# Side-chain replacements in a minibinder against a bacterial InsH transposase domain

The site studied on this bacterial transposase InsH N-terminal domain-containing protein posed a problem of mixed chemistry. Its helices presented leucine, isoleucine and methionine side chains close to arginines and glutamates, so a binder had to cover nonpolar surface while accommodating both kinds of charge. All structures and binding outcomes described here were computed, not measured.

Target sequence: MRGSKNRQSAMFYAIRTEHFVPADHPLRPIKKMVDAELARLNDRFNAAYSNIGRPSVPPEHLIKATLLQALYSIRSERKLCEDIAADMRLRWFLDMKPDDPVFDHSTFTKNRDRFHEHGLM

Starting binder, 78 residues: QTEEEQSKQVQSALAEFLEASYNYEKALAENGDDEEDEEVQRAWEIYKKKGAEAMKALEDFAEFLAEQEAKSSSSSSQ

A model of the two together, with the target as the first chain:
């Protein structure tokens, strides 16, 4: 599906998070590797959710955000959400647009609990 | 080692990592968001360790797939 064609949408196309990420940024090889592996796991995620409904935070998004928290020693999900809101490079890693809302930390908690309860990983 | 076996190793490492994340955030919340609490610090060290292990597993799987493509043969049926 093509993106929006109205004039407001064209203005948003001029701001891409990738432009904030140097070509040699250490997250680039990490993102490529993680995205490829999570794509291979997508069918497993879809199968696991067929009986219980799709979670509000996609599994790949939760995993990648959790990796950022560990990689950058971010001491809480609250601080993680603040850092994502302020950093285009972290938004790029998570495939977020500059104007996408950042999930509240309680949303991450609920989705992590659901993963834990259902053994999705 | 097969692609399926390697994929299962990645899945196991990711599952342990997400479990450690769950335990850390639970410990943090149960202890008033006190990063200096002993239980919180212990859970944090496990969380970081499991994150490093998950990254290692992802890197190993990427290397495995690259080697299999170079050989044009592996445990998968041709």
């Amino acid at each position: 599906m093509r993106g929006s064609k109205n004039r407001q949408s064209a203005m948003f196309y001029a701001i891409r998070t990738e432009h904030f990420v140097p070509a040699d940024h250490p997250l680039r090889p990490i993102k490529k590797m993680v995205d490829a592996e999570l794509a291979r796991l997508n069918d497993r995620f879809n199968a696991a959710y067929s009986n219980i409904g799709r979670p509000s935070v996609p599994p790949e998004h939760l995993i990648k955000a959790t990796l950022l928290q560990a990689l950058y020693s971010i001491r809480s999900e609250r601080k993680l959400c603040e850092d994502i809101a302020a950093d285009m490079r972290l938004r790029w890693f998570l495939d977020m647009k500059p104007d996408d809302p950042v999930f509240d930390h309680s949303t991450f908690t609920k989705n992590r609990d659901r993963f834990h309860e259902h053994g999705l990983m | 080692q097969t692609e399926e076996e390697q994929s299962k190793q990645v899945q196991s490492a990711l599952a342990e990592f997400l479990e450690a994340s769950y335990n850390y955030e639970k410990a943090l919340a149960e202890n008033g968001d006190d990063e200096e609490d002993e239980e919180v610090q212990r859970a944090w060290e496990i969380y970081k360790k499991k994150g490093a292990e998950a990254m290692k597993a992802l890197e190993d799987f990427a290397e495995f797939l690259a080697e299999q493509e170079a050989k044009s043969s592996s445990s998968s049926s041709q």

The binder met the target with two helices and the loop between them. Each variant was compared with its parent sequence, the best design up to that point. Replaced residues always belong to the binder.

## Val10Ile, Glu19Gln and Glu25Phe

Isoleucine in place of Val10, glutamine in place of Glu19 and phenylalanine in place of Glu25, all in the first helix, were predicted to weaken affinity greatly. Ile10 still touched target Glu37, and Gln19 kept the hydrogen bond to target His116. Phe25 lay against target Gln69, Glu77 and Arg112 but could not make the glutamate's hydrogen bonds to Gln69 and the Glu77 backbone, a plausible cause of the decline.

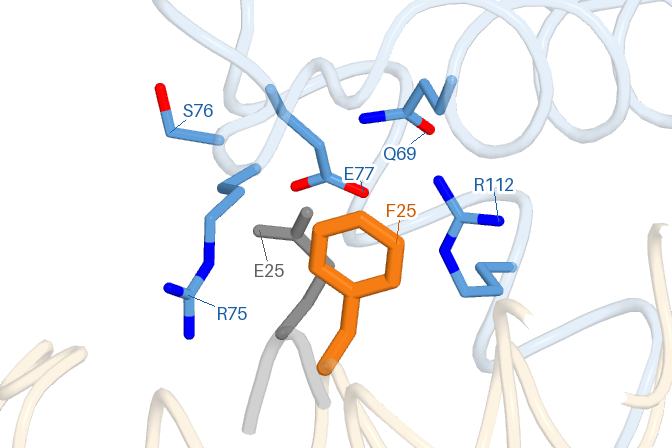
Phenylalanine (orange) in place of Glu25 (gray), with target Gln69, Glu77 and Arg112 (blue). The close-ups each come from a single predicted structure, whose polar contacts are dashed; a bond that most other predictions lack is treated as absent in the text.

## Leu14Met, Ala15Trp and Leu58Val

Methionine in place of Leu14, tryptophan in place of Ala15 and valine in place of Leu58 yielded a much looser predicted binder. Met14 reached target Leu38 and Ile63, Trp15 extended beyond target Met121 to Phe45, Phe115 and Leu120, and Val58 added target Met33. These nonpolar gains did not explain the result.

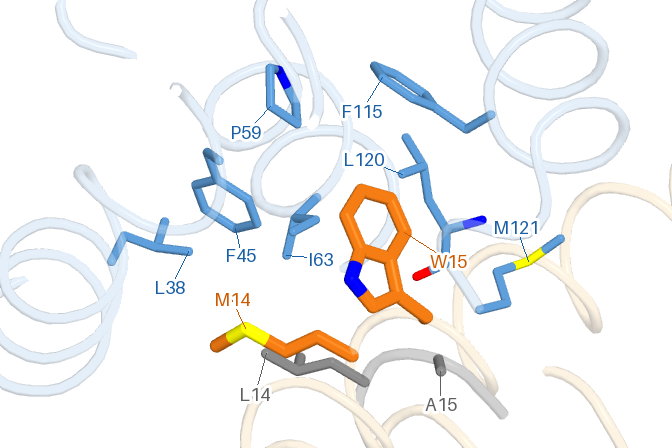
Tryptophan in place of Ala15 and methionine in place of Leu14, with target Leu38, Ile63, Phe115 and Met121.

## Glu25Arg

The variant with arginine in place of Glu25 was predicted to engage the target far less strongly than the parent sequence. It could not be placed reliably on the target. Although the reversal removed an apparent repulsion with target Glu77, the acid may have mattered more as a hydrogen-bond partner and a neighbour of target Arg112.

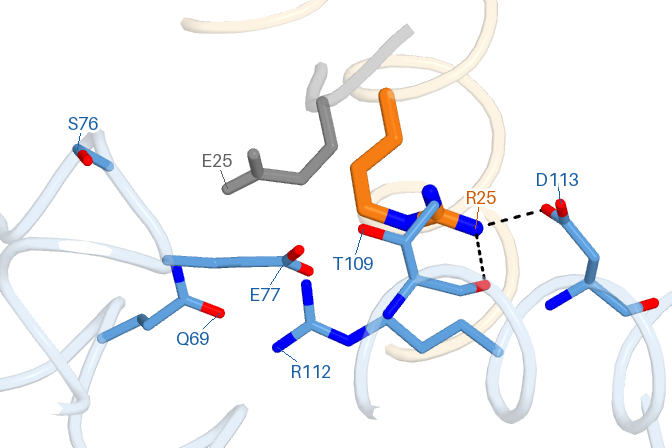
Arginine in place of Glu25, with target Gln69, Glu77 and Arg112.

## Tyr47Phe

Phenylalanine in place of Tyr47, in the second helix, was expected to make binding tighter. The ring stayed against target Thr66, Gln69 and Ala70, while the hydrogen bonds to Gln69 and the Thr66 backbone disappeared. Those bonds may not have repaid the cost of burying a hydroxyl. This variant became the parent sequence.

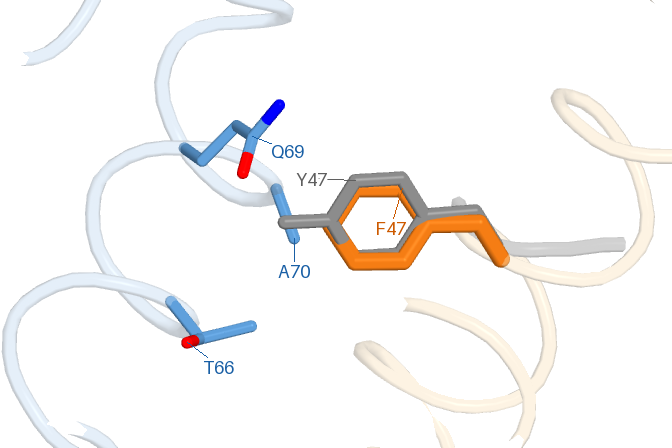
Phenylalanine in place of Tyr47, with target Thr66, Gln69 and Ala70.

## Trp44Phe

Phenylalanine in place of Trp44 left predicted affinity about as it was. The smaller ring covered the same target loop residues, Ser73, Ile74 and Arg75, suggesting that the full indole was unnecessary. The parent sequence was retained.

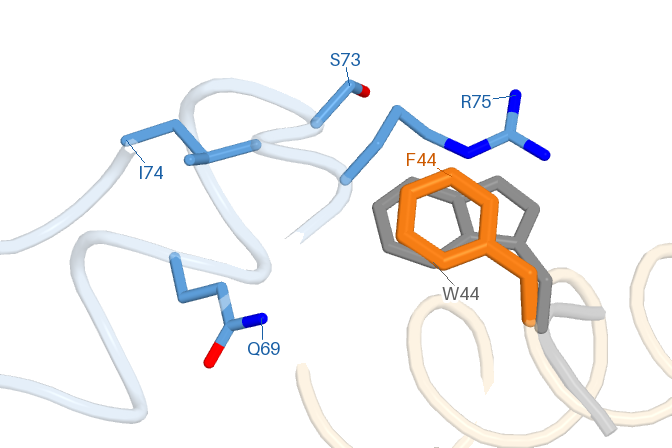
Phenylalanine in place of Trp44, with target Ser73, Ile74 and Arg75.

## Leu18Trp, Ser21Asp and Glu59Thr

Tryptophan in place of Leu18, aspartate in place of Ser21 and threonine in place of Glu59 gave a looser binder in the model. Position 18 exchanged target Thr66 and Leu120 for Leu62, Ile63, Arg112 and Met121, and position 59 moved from target Met33 to Ile30. Asp21 formed a salt bridge with target Arg112 but also approached target Glu77. That repulsion may have contributed, although it was not tested separately.

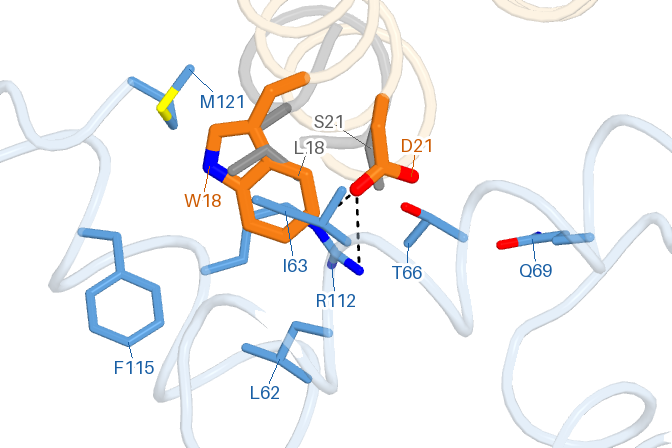
Tryptophan in place of Leu18 and aspartate in place of Ser21, with target Leu62, Ile63, Arg112 and Met121.

## Glu59Thr

With only threonine in place of Glu59, the binder was predicted to engage the target about as strongly as the parent sequence. The shorter side chain merely grazed target Met33, so the glutamate's contact there appeared dispensable. Glu59 was kept.

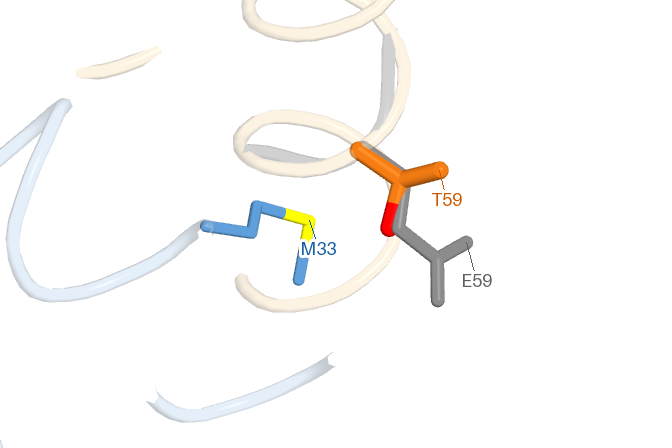
Threonine in place of Glu59, with target Met33.

## Ser7Ala, Phe17Tyr and Glu25Lys

Alanine in place of Ser7, tyrosine in place of Phe17 and lysine in place of Glu25 were expected to make binding far weaker. No dependable complex emerged. Ser7 had only brushed target Leu41, whereas Phe17 had rested on target Thr66, Leu67 and Ala70, a patch that might disfavor a hydroxyl. The charge reversal at position 25, beside target Arg112, could also have sufficed.

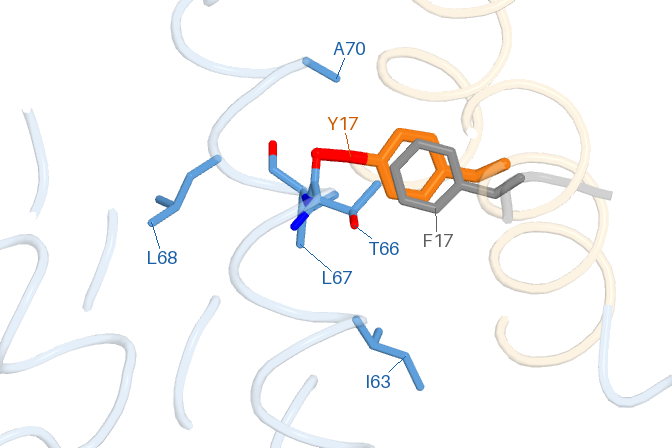
Tyrosine in place of Phe17, with target Thr66, Leu67 and Ala70.

## Glu59Asp

Aspartate in place of Glu59 left computed affinity essentially unchanged and was not adopted. Like threonine, it largely withdrew from target Met33, again suggesting that this contact contributed little.

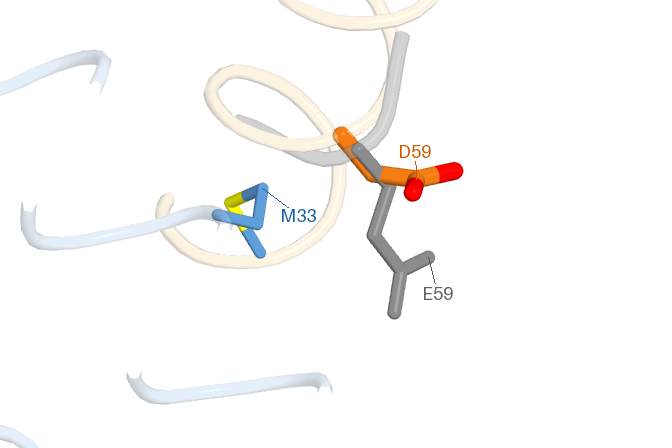
Aspartate in place of Glu59, with target Met33.

## Leu18Phe, Leu58Asn and Glu59Leu

Phenylalanine in place of Leu18, asparagine in place of Leu58 and leucine in place of Glu59 produced a much looser predicted binder. Phe18 met target Leu62, Ile63, Arg112 and Met121, and Leu59 met target Pro29 and Ile30. Asn58 lost target Glu37 and set a polar amide against target Met33. This mismatch, or the loss of binder Tyr24's packing against target Arg75, may have outweighed the gains.

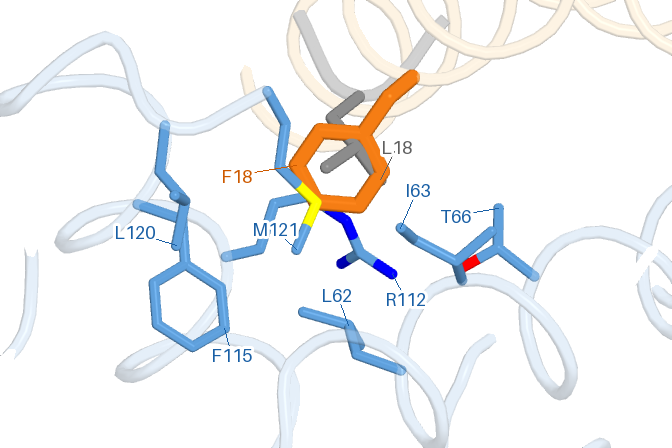
Phenylalanine in place of Leu18, with target Leu62, Ile63, Arg112 and Met121.

## Leu65Val

The variant with valine in place of Leu65 engaged the target about as strongly as the parent sequence in the prediction. Both side chains touched target Arg40, so the extra length seemed unimportant this far along the second helix. Leu65 remained.

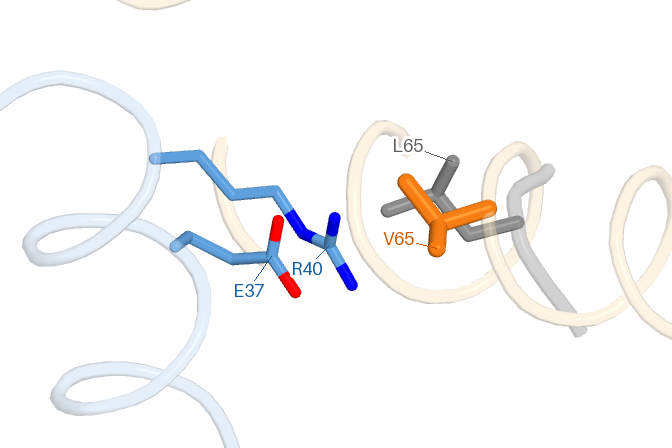
Valine in place of Leu65, with target Glu37 and Arg40.

## Glu35Leu

Leucine in place of Glu35, in the connecting loop, was expected to make little difference to binding and was not kept. It still lay against target Arg75 but lost a backbone hydrogen bond to that residue and a salt bridge to target Lys79. Such loop interactions may have been worth little in competition with water.

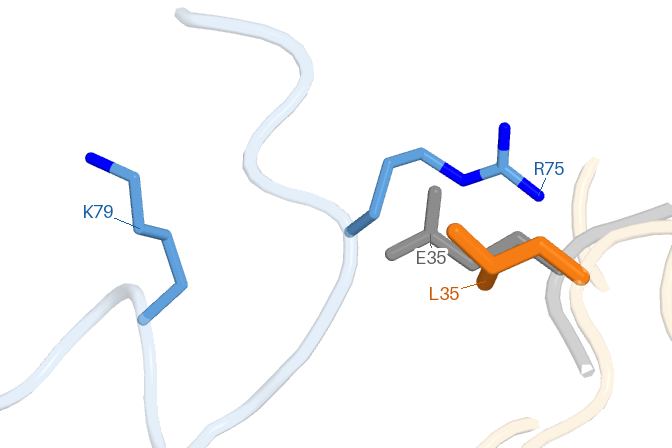
Leucine in place of Glu35, with target Arg75 and Lys79.

## Leu18Trp, Trp44Phe and Leu58Ala

Tryptophan in place of Leu18, phenylalanine in place of Trp44 and alanine in place of Leu58 improved predicted affinity. Where leucine had touched target Thr66 and Leu120, Trp18 spanned Leu62, Ile63, Thr66, Arg112, Phe115 and Met121. Phe44 preserved the loop contacts, and position 58 shifted from target Met33 and Glu37 to Ile30. Binder Ser7 and Gln11 gained hydrogen bonds to target Glu37, while Gln11 left target Arg44.

Trp18 had earlier appeared in a weaker predicted binder, so any benefit probably depended on its partners. The small alanine may have let the helices settle around the larger ring, but neither replacement was tested alone. All three were carried into the new parent sequence.

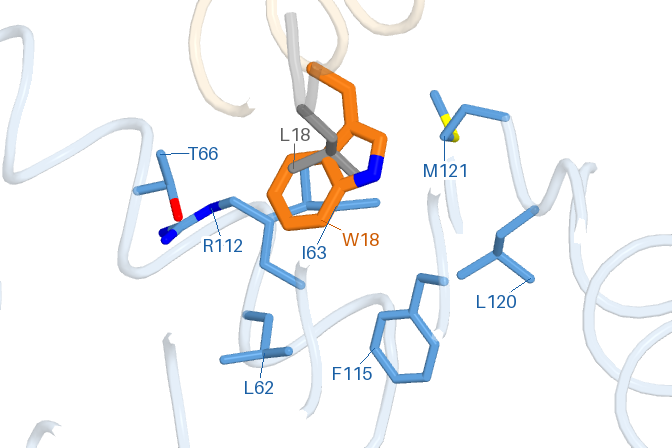
Tryptophan in place of Leu18, with target Leu62, Ile63, Thr66, Arg112, Phe115 and Met121.

## Phe17Trp

Tryptophan in place of Phe17 yielded a far looser binder in the prediction, with no trustworthy bound arrangement. The space against target Thr66, Leu67 and Ala70 was probably too small for an indole.

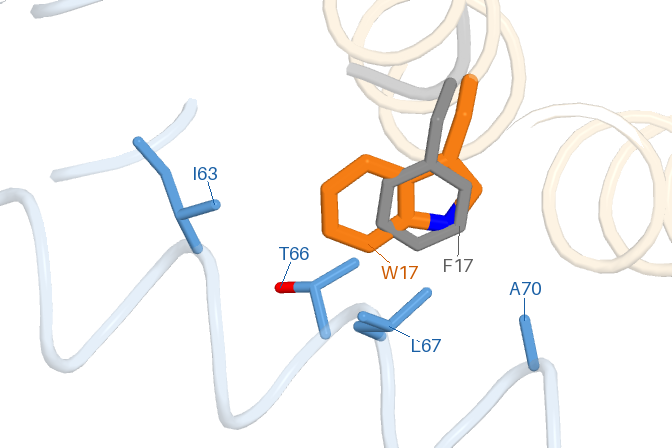
Tryptophan in place of Phe17, with target Thr66, Leu67 and Ala70.

## Phe17Leu

The variant with leucine in place of Phe17 was modelled to engage the target about as strongly as the parent sequence. Leucine kept target Thr66 and Leu67 but fell short of Ala70. The position thus seemed to need a nonpolar group of limited size, not necessarily an aromatic one. Phe17 was retained.

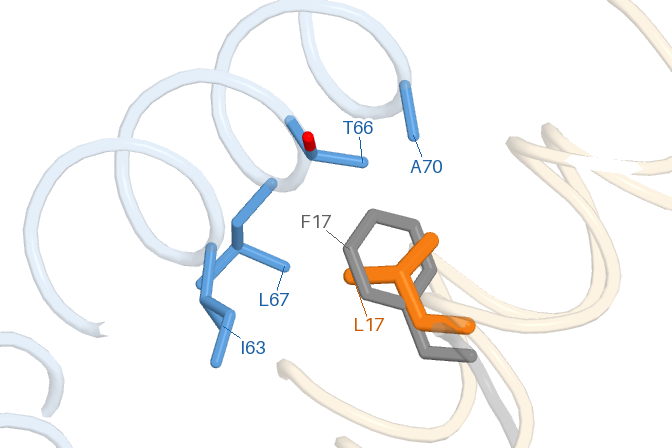
Leucine in place of Phe17, with target Thr66, Leu67 and Ala70.

## Trp18Leu, Tyr22Met and Ala54Leu

Leucine in place of Trp18, methionine in place of Tyr22 and leucine in place of Ala54 were expected to make binding much weaker. The complex could not be modelled with confidence. The variant gave up the broad indole surface and the ring against target His116, and added bulk where Ala54 had skimmed target Leu67. Leu18 had been tolerated earlier alongside Leu58, so its return alone did not necessarily explain the loss.

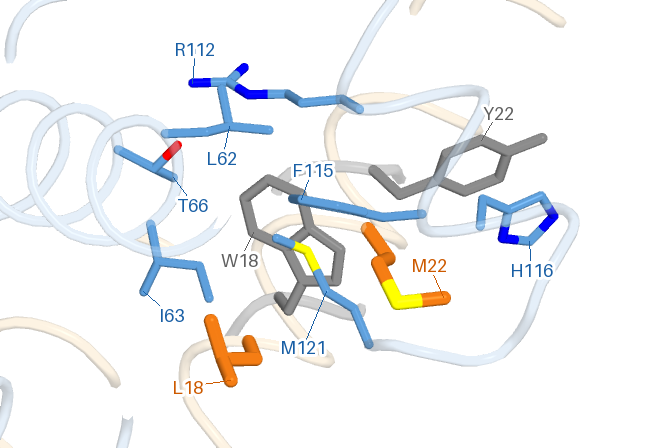
Leucine in place of Trp18 and methionine in place of Tyr22, with target Ile63, Phe115 and His116.

## Ser21Asn, Leu28Lys and Phe61Lys

Asparagine in place of Ser21, lysine in place of Leu28 and lysine in place of Phe61 left predicted affinity roughly as it was and were not adopted. Asn21 kept the hydrogen bond to target Arg112, and Lys28 turned a marginal contact with target Arg75 into a hydrogen bond to its backbone. Lys61 stayed against target Met33 and paired with Glu37, but nearby target Arg40 may have offset that attraction.

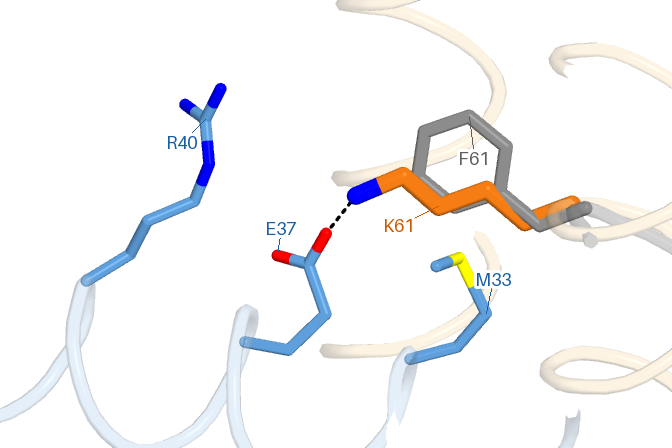
Lysine in place of Phe61, with target Met33, Glu37 and Arg40.

## Glu25Ile

Isoleucine in place of Glu25 gave a much looser predicted binder, whose position on the target was uncertain. In this parent sequence, the glutamate's only evident interaction was an unfavorable approach to target Glu77, so direct contacts did not explain the result. Every replacement here had removed the negative charge, which may have complemented target Arg112.

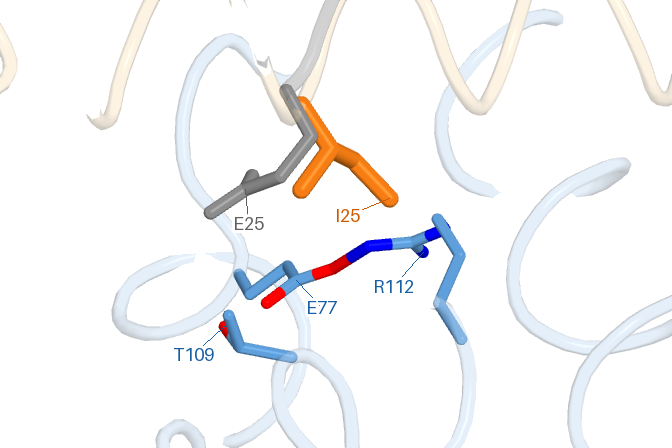
Isoleucine in place of Glu25, overlaid on the parent's pose, with target Glu77, Thr109 and Arg112.

## Glu35Lys

The variant with lysine in place of Glu35 was predicted to engage the target about as strongly as the parent sequence, which was retained. Lysine lay against target Arg75 as glutamate had, suggesting that charge mattered little at this loop position.

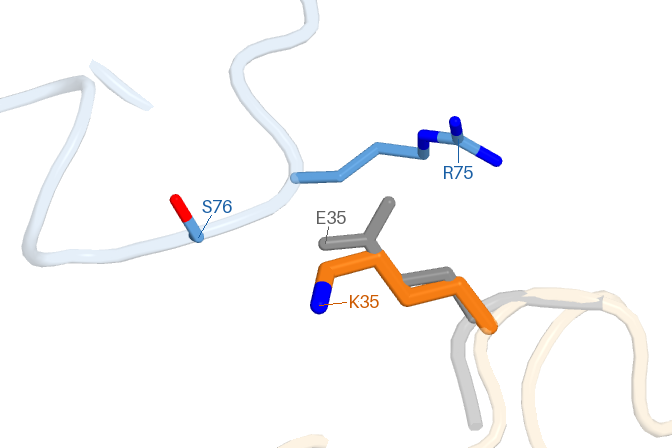
Lysine in place of Glu35, with target Arg75 and Ser76.

## Final design

The best design carried tryptophan in place of Leu18, phenylalanine in place of both Trp44 and Tyr47, and alanine in place of Leu58. It had a confidently modelled interface and was predicted to bind far more tightly than the starting binder.

Final sequence: QTEEEQSKQVQSALAEFWEASYNYEKALAENGDDEEDEEVQRAFEIFKKKGAEAMKAAEDFAEFLAEQEAKSSSSSSQ

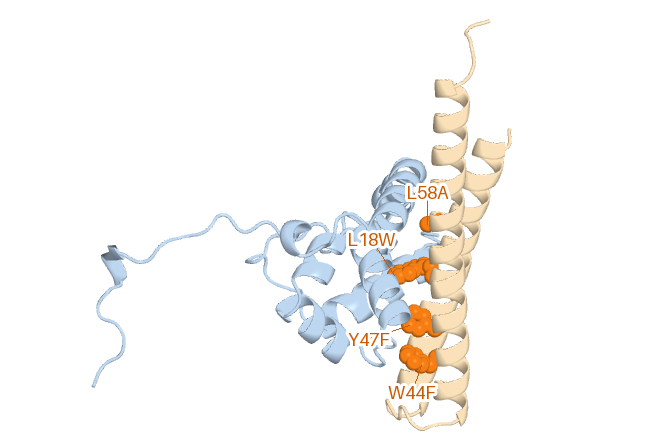
The final complex, with the target pale blue, the binder pale orange and the side chains that differ from the start as orange spheres.

## What the predictions favor

The predictions favored a nonpolar core around target Thr66, Leu67 and Ala70, with phenylalanine rather than tyrosine at binder position 47 and phenylalanine or leucine at 17. Tryptophan at 18, reaching target Ile63 and Phe115, was favored in combination with alanine at 58 and phenylalanine at 44. Either phenylalanine or tryptophan at 44 served to cover the target loop from Ser73 to Arg75. Binder Met55 covered target Leu27, Ile30, Leu67 and Leu71, but was never varied.

Around this core, the predictions favored glutamate at binder position 25 and were compatible with a small, neutral hydrogen-bonding residue at 21, facing target Arg112. Positions 35, 59 and 65 tolerated the single replacements tried. The clearest changes to avoid were tryptophan at 17 and loss of the acid at 25, and extra nonpolar contacts or salt bridges did not by themselves ensure tighter predicted binding.